# Nanobody mutations against a DUF1508 domain-containing protein from Streptomycetaceae

Target sequence: MTSKRKHWRDDLGSPATIALFRTPDRWRYALYFSEPRGAADGYLARPGAEGEPGEAQTAAHAKAEEIAGQSLTISWQASEEPGWWTGAITTGTSEPTPIPAAG

Starting nanobody, numbered sequentially along the chain: QVQLVESGGGLVQPGGSLRLSCAASGSTSGIYLMGWYRQAPGEQRESVASMFNTGITLYADSVKGRFTISRDNAKNTVALQMNSLKPEDTAVYYCHAEKATYDGILYYWGQGTQVTVSS

Here is the predicted structure of the unmutated complex.
């Protein structure tokens, strides 16, 4: 009897980090989840490789929200390697409460 | 090509500690993530801890607070300090790296090191 093994992508957790980098033809992303851990990766349809990093970041943000099925906040940080970025992801972990900052 | 060399596995009593180490060699430019997976008999391989080249870390729930990943980006090494070990931590532990290239993402695995937690 062969039991079906569980794929780590089948139990995607909370979005945690996204990698974004330029290739000769297109920009590529890898979206990482935690608890449980998983990943989804692929090429962005736009911009092309010559596109500005900000355009790619905007497209990667939209793709991450599409995959995760929720709104995300992403703080981008450039790596020392040219053409490479990492985004730290936060989600609304509770219903937004319009509570102004104290003070 | 990237080669991953692991060390530090072994047999330890419950509550004990082990430190795993992994060094990447070869064409290591573009490695943006290093970390550890584990696989127990009859189970799927699962992520344990990962660290991005920016320092962002991910941990499995089952190891949070007990395991600590650290990385030396200049040497492309990653270590896993495993404290308060439990029998359910018994598994083969694999070093893992992801390298960004113009053709996509390449995934690398070490040969694995056995960790056994038993009385």
């Amino acid at each position: 009897m062969t039991s079906k093994r569980k794929h780590w992508r089948d139990d995607l957790g909370s979005p945690a980090t996204i990698a974004l980098f330029r290739t000769p033809d297109r920009w590529r992303y890898a979206l990482y989840f935690s608890e449980p851990r998983g990943a989804a990766d692929g090429y962005l349809a736009r911009p092309g490789a010559e596109g500005e990093p900000g355009e790619a970041q905007t497209a990667a943000h939209a793709k991450a929200e599409e995959i995760a099925g929720q709104s995300l906040t992403i703080s981008w940080q450039a790596s020392e390697e040219p053409g490479w970025w990492t985004g730290a992801i936060t989600t609304g972990t509770s219903e937004p409460t319009p509570i102004p900052a104290a003070g | 090509q990237v080669q991953l060399v692991e060390s530090g596995g072994g047999l330890v009593q419950p509550g004990g500690s082990l430190r795993l180490s992994c060094a990447a060699s070869g064409s290591t430019s573009g490695i943006y993530l290093m970390g550890w997976y584990r696989q127990a008999p009859g189970e799927q391989r699962e992520s344990v801890a990962s660290m991005f080249n920016t320092g962002i870390t991910l941990y499995a729930d089952s190891v949070k607070g007990r395991f600590t990943i650290s990385r030396d980006n200049a040497k492309n090494t990653v270590a896993l300090q495993m404290n308060s070990l439990k029998p359910e931590d018994t598994a083969v532990y694999y070093c893992h790296a992801e390298k960004a290239t113009y053709d996509g993402i390449l995934y690398y695995w070490g040969q694995g090191t056995q960790v056994t937690v038993s009385s």

All structures and binding outcomes here are computed predictions, not laboratory measurements.

## CDR1 and the target's strands

Problem: Binder Leu33 rests against target Tyr32. What does L33I do?

Solution: It is predicted to improve binding, and the mutant becomes the incumbent. Ile33 keeps the contact, but the pose shifts: binder Tyr32, Leu58 and Tyr102 reach target Thr86, Ser34 and Phe21, respectively. Binder Tyr32 and Glu98 lose hydrogen bonds to target Tyr32, and Asp61 eases away from the like-charged target Glu35. The branched side chain may seat the whole face better.

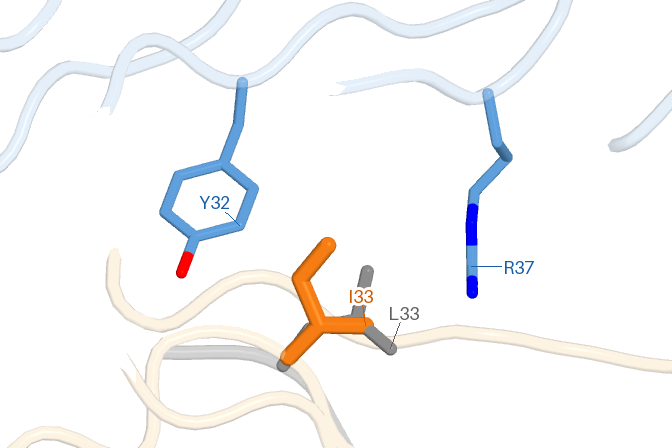
L33I by target Tyr32 and Arg37, with the old binder laid onto the new pose (old side chain gray, new orange, target blue). Only one of the repeated predictions is pictured each time, with dashes for its possible hydrogen bonds; the description keeps to bonds found in a majority of the models.

Problem: Binder Tyr32 touches target Ala19, Tyr32, Trp84 and Thr86, hydrogen-bonding to the last. How does Y32F fare?

Solution: The calculation disfavors it and finds no reliable pose. Losing the hydroxyl's bond to Thr86 may be costly in this background.

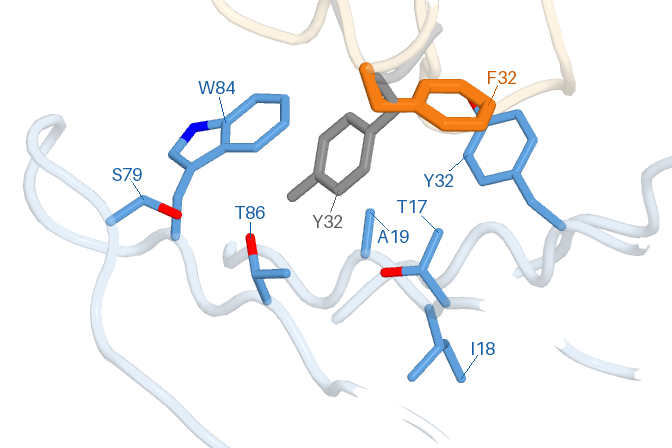
Y32F overlaid on the earlier pose, near target Ala19, Tyr32, Trp84 and Thr86.

Problem: What about Y32W, S50Y and G104L together? Binder Tyr32 sits as before, Ser50 hydrogen-bonds to target Arg37, and Gly104 grazes target Arg28 and Asp41.

Solution: The set is predicted to be strongly deleterious, and its placement is uncertain. All three residues grow, so crowding is plausible, but none can be singled out.

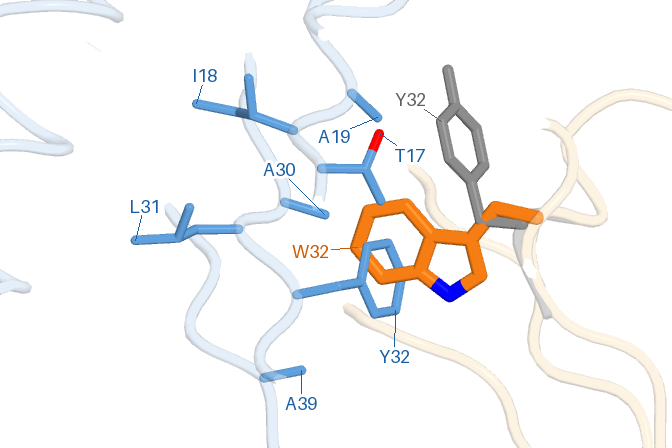
Y32W overlaid on the earlier pose, near target Thr17, Ala19 and Tyr32.

## CDR2 and CDR3 across the binding face

Problem: Binder Glu98 forms a salt bridge with target Arg37. What follows from E98D?

Solution: The predicted effect is strongly negative, with no dependable pose. Aspartate keeps the charge but is one carbon shorter, so reach probably matters.

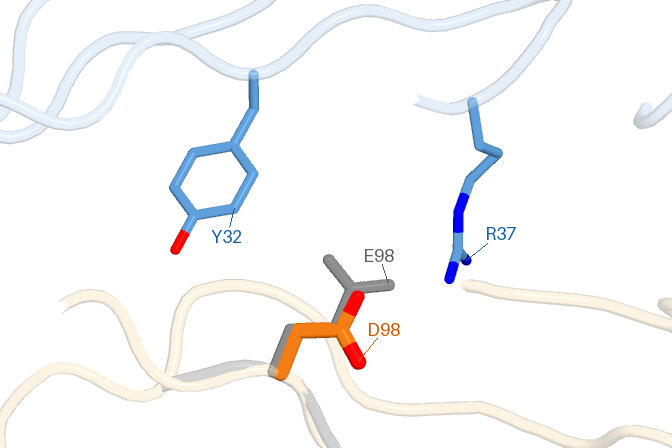
E98D overlaid on the earlier pose, beside target Tyr32 and Arg37.

Problem: Binder Thr54 leans on target Thr86. How does T54E compare?

Solution: It is predicted to impair binding severely, and the complex cannot be placed with confidence. A long, charged side chain may fit poorly with these neighbours.

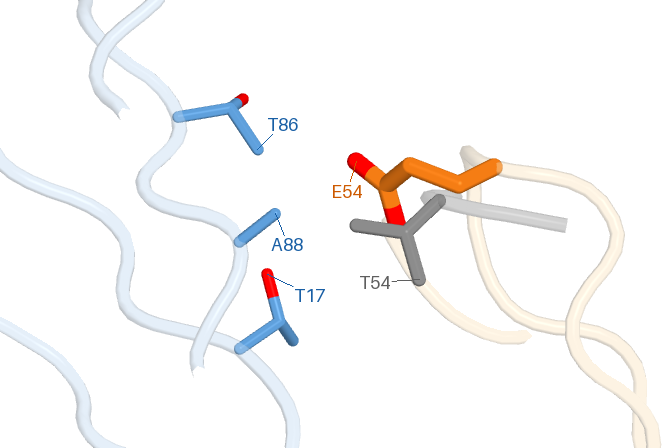
T54E overlaid on the earlier pose, near target Thr17, Thr86 and Ala88.

Problem: Binder Ile105 lies against target Ala30, Tyr32 and Asp41. What is the effect of I105V?

Solution: The mutation is predicted to be harmful, leaving the pose in doubt. Valine has one carbon fewer and may underfill this patch.

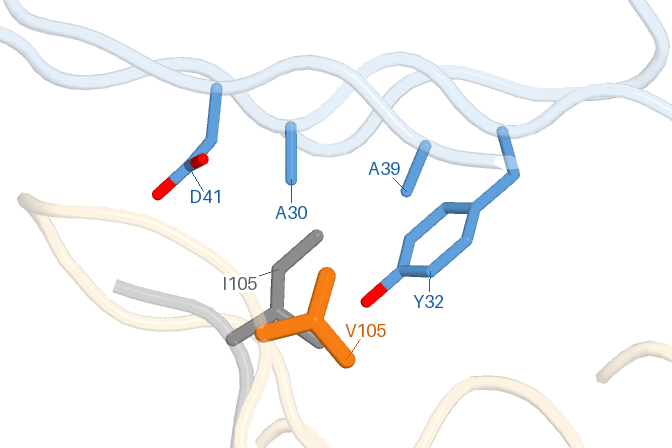
I105V overlaid on the earlier pose, by target Ala30, Tyr32 and Asp41.

Problem: What happens when Y32F, T54E and A100P are combined? Binder Tyr32 and Thr54 both touch target Thr86, while Ala100 meets target Phe21 and Trp84.

Solution: The combination is predicted to be highly beneficial and becomes the incumbent. Phe32 contacts target Thr17, Ala19, Tyr32 and Thr86, and Glu54 adds target Gln77. Pro100 adds target Ala30, which binder Ile105 gives up. Y32F and T54E are each disfavored alone, so context matters. Proline may stiffen CDR3 and fill the hydrophobic patch, but no mutant isolates it.

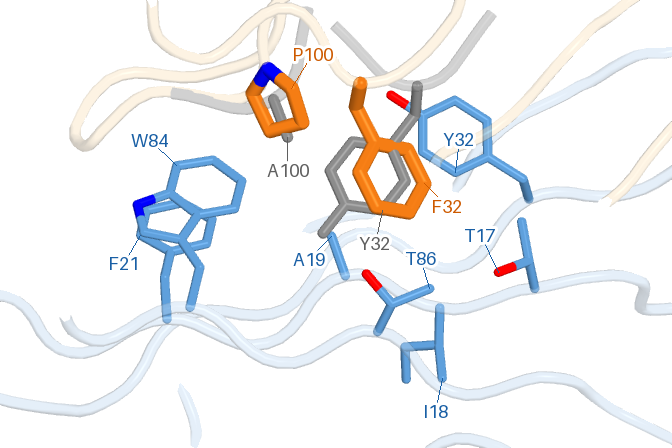
Y32F and A100P among target Thr17, Ala19, Phe21, Tyr32, Trp84 and Thr86.

Problem: Binder Asn53 touches target Thr86, Glu54 touches Gln77 and Thr86, and Pro100 touches Phe21, Ala30 and Trp84. What do N53D, E54T and P100A do?

Solution: They are strongly disfavored by the calculation. Asp53 gains a hydrogen bond to Thr86, but the Gln77 and Ala30 contacts disappear, as does binder Thr101's backbone bond to target Arg28. The two reversions may undo a cooperative fit, though the added charge at 53 could contribute.

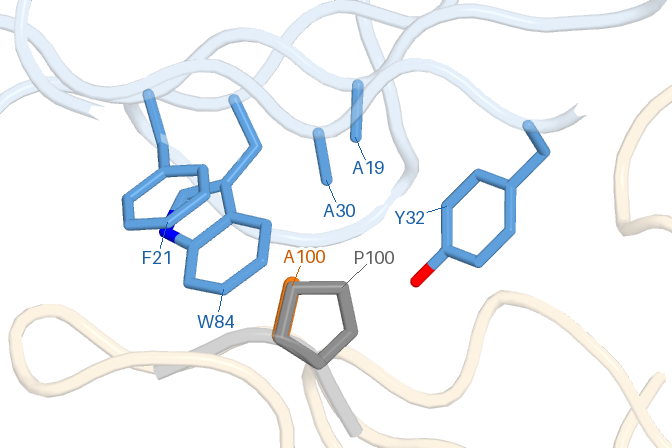
P100A beside target Phe21, Ala30 and Trp84.

Problem: Binder Ile33 contacts target Tyr32, Thr101 bonds through its backbone to target Arg28, and Gly104 skims Arg28 and Asp41. How do I33Y, T101S and G104L fare?

Solution: Together they are predicted to be very harmful, and no trustworthy pose emerges. Bulk at 33 or 104 may be responsible. Both mutants carrying G104L fare badly, but neither tests it alone.

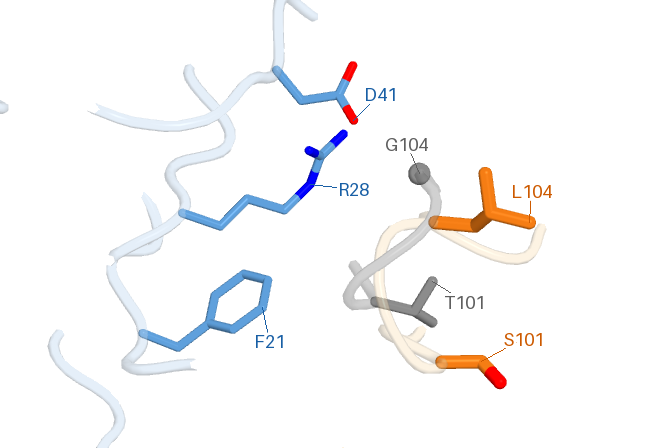
G104L and T101S overlaid on the earlier pose, near target Phe21, Arg28 and Asp41.

## Polar contacts with target Glu81, Arg37 and Thr86

Problem: The backbone of binder Gly30 hydrogen-bonds to target Glu81. What does G30D change?

Solution: The predicted effect is negative. Asp30 puts a carboxylate near Glu81, and both the backbone bond and binder Ser29's bond to that residue are lost. Repulsion probably outweighs a new backbone bond between binder Tyr102 and target Arg28.

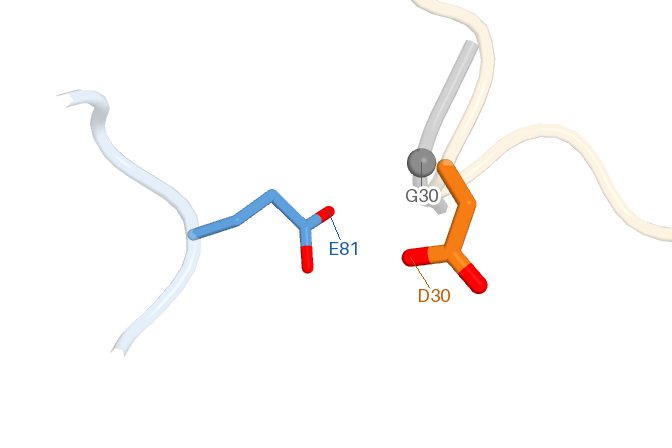
G30D next to target Glu81.

Problem: What comes of N53S, E98Q and T101S? Binder Asn53 touches target Thr86, Glu98 bonds to target Tyr32 and Arg37, and Thr101's backbone bonds to target Arg28.

Solution: This mutant is predicted to impair binding greatly, and its pose is unresolved. Glutamine cannot form the salt bridge, a likely cause given E98D, although the serines may share the blame.

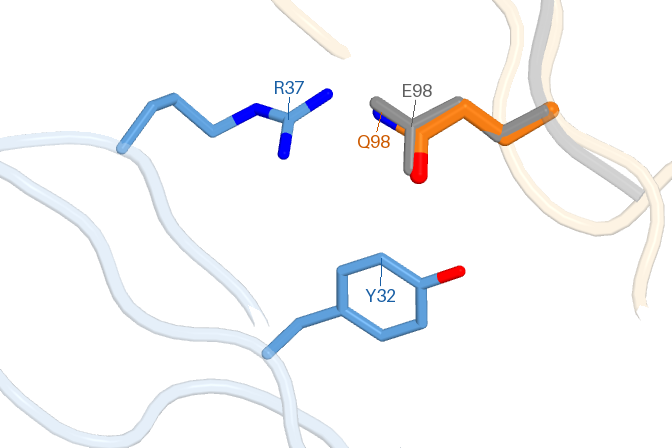
E98Q overlaid on the earlier pose, beside target Tyr32 and Arg37.

Problem: Binder Ser29 hydrogen-bonds to target Glu81, Asn53 meets target Thr86, and Pro100 sits in the Phe21, Ala30 and Trp84 patch. What about S29L, N53Q and P100M?

Solution: The calculation strongly disfavors them and yields no credible placement. Leucine lacks serine's hydroxyl and methionine lacks proline's rigidity, but the three effects cannot be separated.

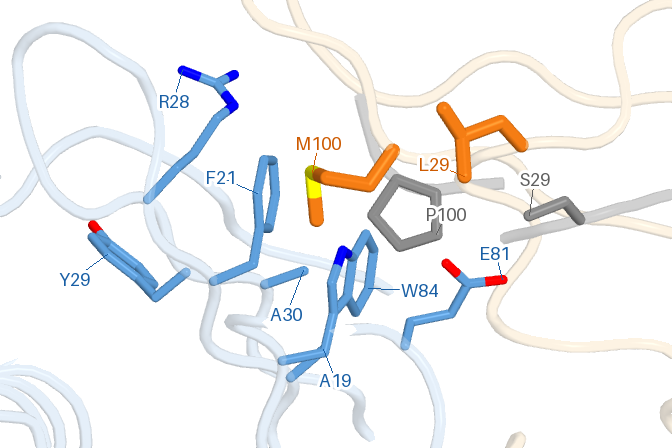
P100M and S29L with target Phe21, Ala30, Glu81 and Trp84.

## CDR2 and its neighbours

Problem: Binder Ile56 rests on target Ala88. How does I56Q do?

Solution: It is predicted to be deleterious. Gln56 leaves Ala88 and only brushes target Thr86, although binder Asn53 gains a hydrogen bond there. A polar amide probably suits alanine's methyl group less well.

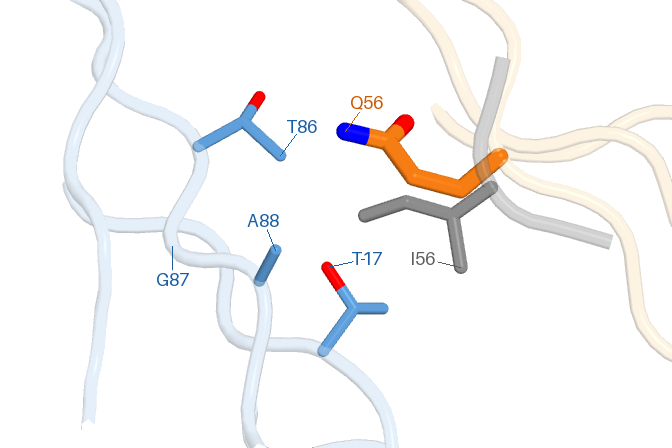
I56Q near target Thr17, Thr86 and Ala88.

Problem: What results from S29T, I56P and G104S? Binder Ser29 bonds to target Glu81, Ile56 contacts target Ala88, and Gly104 lightly touches target Arg28 and Asp41.

Solution: The predicted effect is strongly negative. Thr29 loses the bond, Pro56 touches target Thr17 and Ala88, and Ser104 grazes only Arg28. Binder Phe32 gains target Trp84, and Glu54 leaves target Thr86 for Ser79 and the Glu80 backbone. Binder Pro100 and Tyr102 lose target Ala30 and Phe21, respectively. These scattered changes suggest a poorer overall fit, with no single cause evident.

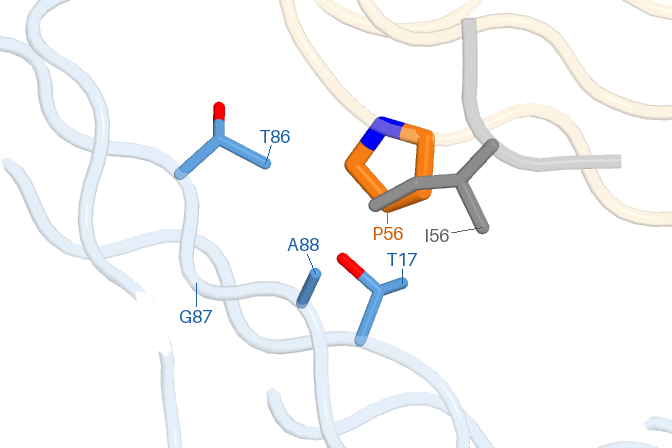
I56P near target Thr17, Thr86 and Ala88.

Problem: Binder Ser50 hydrogen-bonds to target Arg37. What does S50A do?

Solution: The mutation is predicted to impair binding. Ala50 makes only marginal contact with Arg37, so the missing hydroxyl is the likely reason.

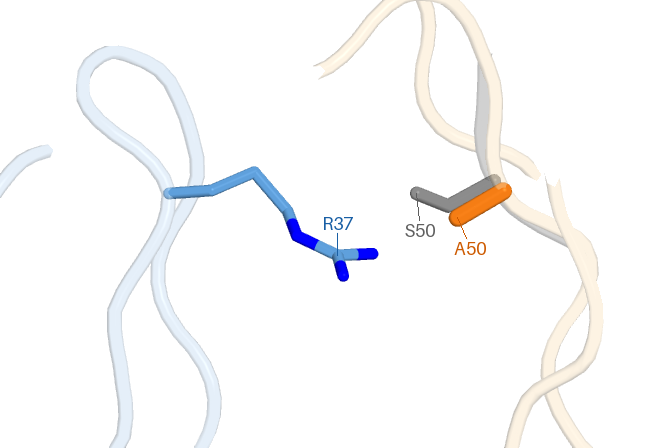
S50A beside target Arg37.

Problem: Binder Phe32 covers target Thr17, Ala19, Tyr32 and Thr86, Ser50 bonds to target Arg37, and Asp103 skims target Arg28. How do F32Q, S50T and D103E fare?

Solution: The trio is disfavored by the calculation. Thr50 and Glu103 preserve the old contacts, and binder Ile105 regains target Ala30, but Gln32 touches only target Ala19 and Trp84. Losing the aromatic ring is the likeliest explanation, though it is not tested alone.

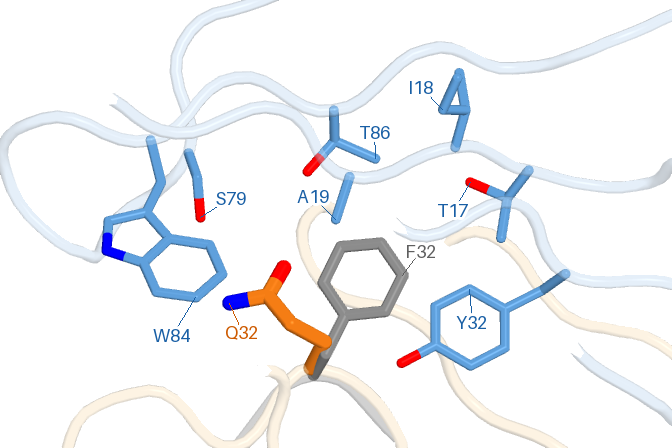
F32Q among target Thr17, Ala19, Tyr32, Trp84 and Thr86.

Problem: Binder Phe52 lies against target Thr17 and Tyr32. What is the effect of F52H?

Solution: It is predicted to be helpful, and the mutant becomes the incumbent. His52 gives up Tyr32 but keeps Thr17 and hydrogen-bonds to it. Binder Phe32, Pro100 and Ile105 gain target Ile18, Tyr32 and Ala30, respectively, while Leu58 loses target Ser34. The smaller, polar ring probably suits threonine's hydroxyl and may let its neighbours settle closer.

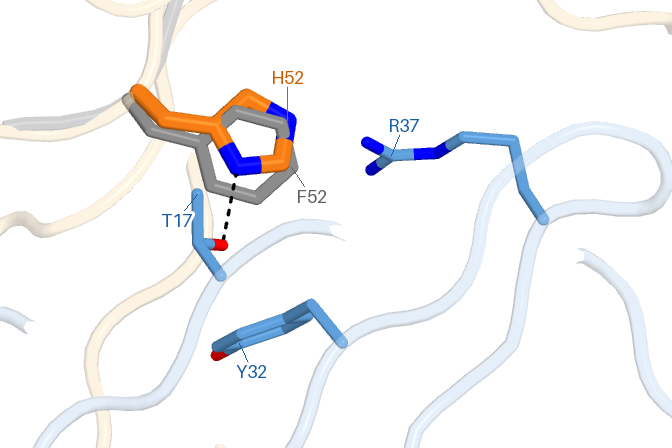
F52H with target Thr17, Tyr32 and Arg37.

## What the target wants

The overall best design carries Y32F, L33I, F52H, T54E and A100P. It has a confidently modelled interface and is predicted to bind far better than the starting nanobody.

Final sequence: QVQLVESGGGLVQPGGSLRLSCAASGSTSGIFIMGWYRQAPGEQRESVASMHNEGITLYADSVKGRFTISRDNAKNTVALQMNSLKPEDTAVYYCHAEKPTYDGILYYWGQGTQVTVSS

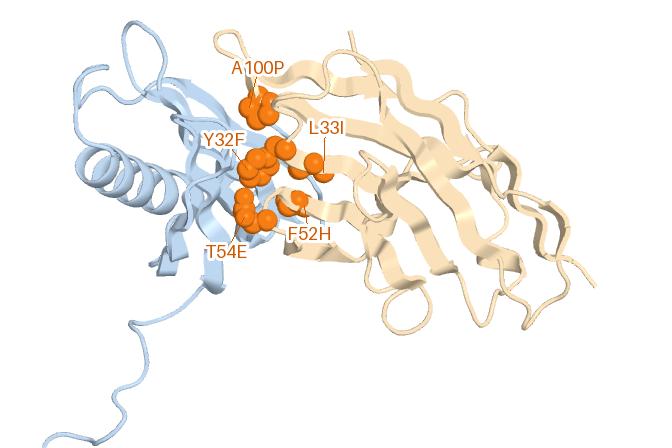
The final complex, with the target pale blue, the binder pale orange and side chains that differ from the start as orange spheres.

The predictions favor a close hydrophobic fit over the target's strands. Binder Phe32, Ile33, Pro100 and Ile105 surround target Tyr32 and between them cover Ala19, Phe21, Ala30 and Trp84, while binder Ile56 supplies a nonpolar partner for Ala88. Phe32, Glu54 and Pro100 are best kept together, since the first two are disfavored when introduced singly.

Around that core, the calculation favors specific polar partners: binder His52 for target Thr17, the full length of Glu98 for target Arg37, and Ser29 for target Glu81. A small hydroxyl side chain at binder position 50 also appears useful, although its bond to Arg37 is absent from the final model.

The predictions argue against negative charge near target Glu81, shorter side chains at binder positions 98 and 105, and glutamine at 56. Replacing binder Gly104 also looks risky, though that evidence comes only from combined mutations.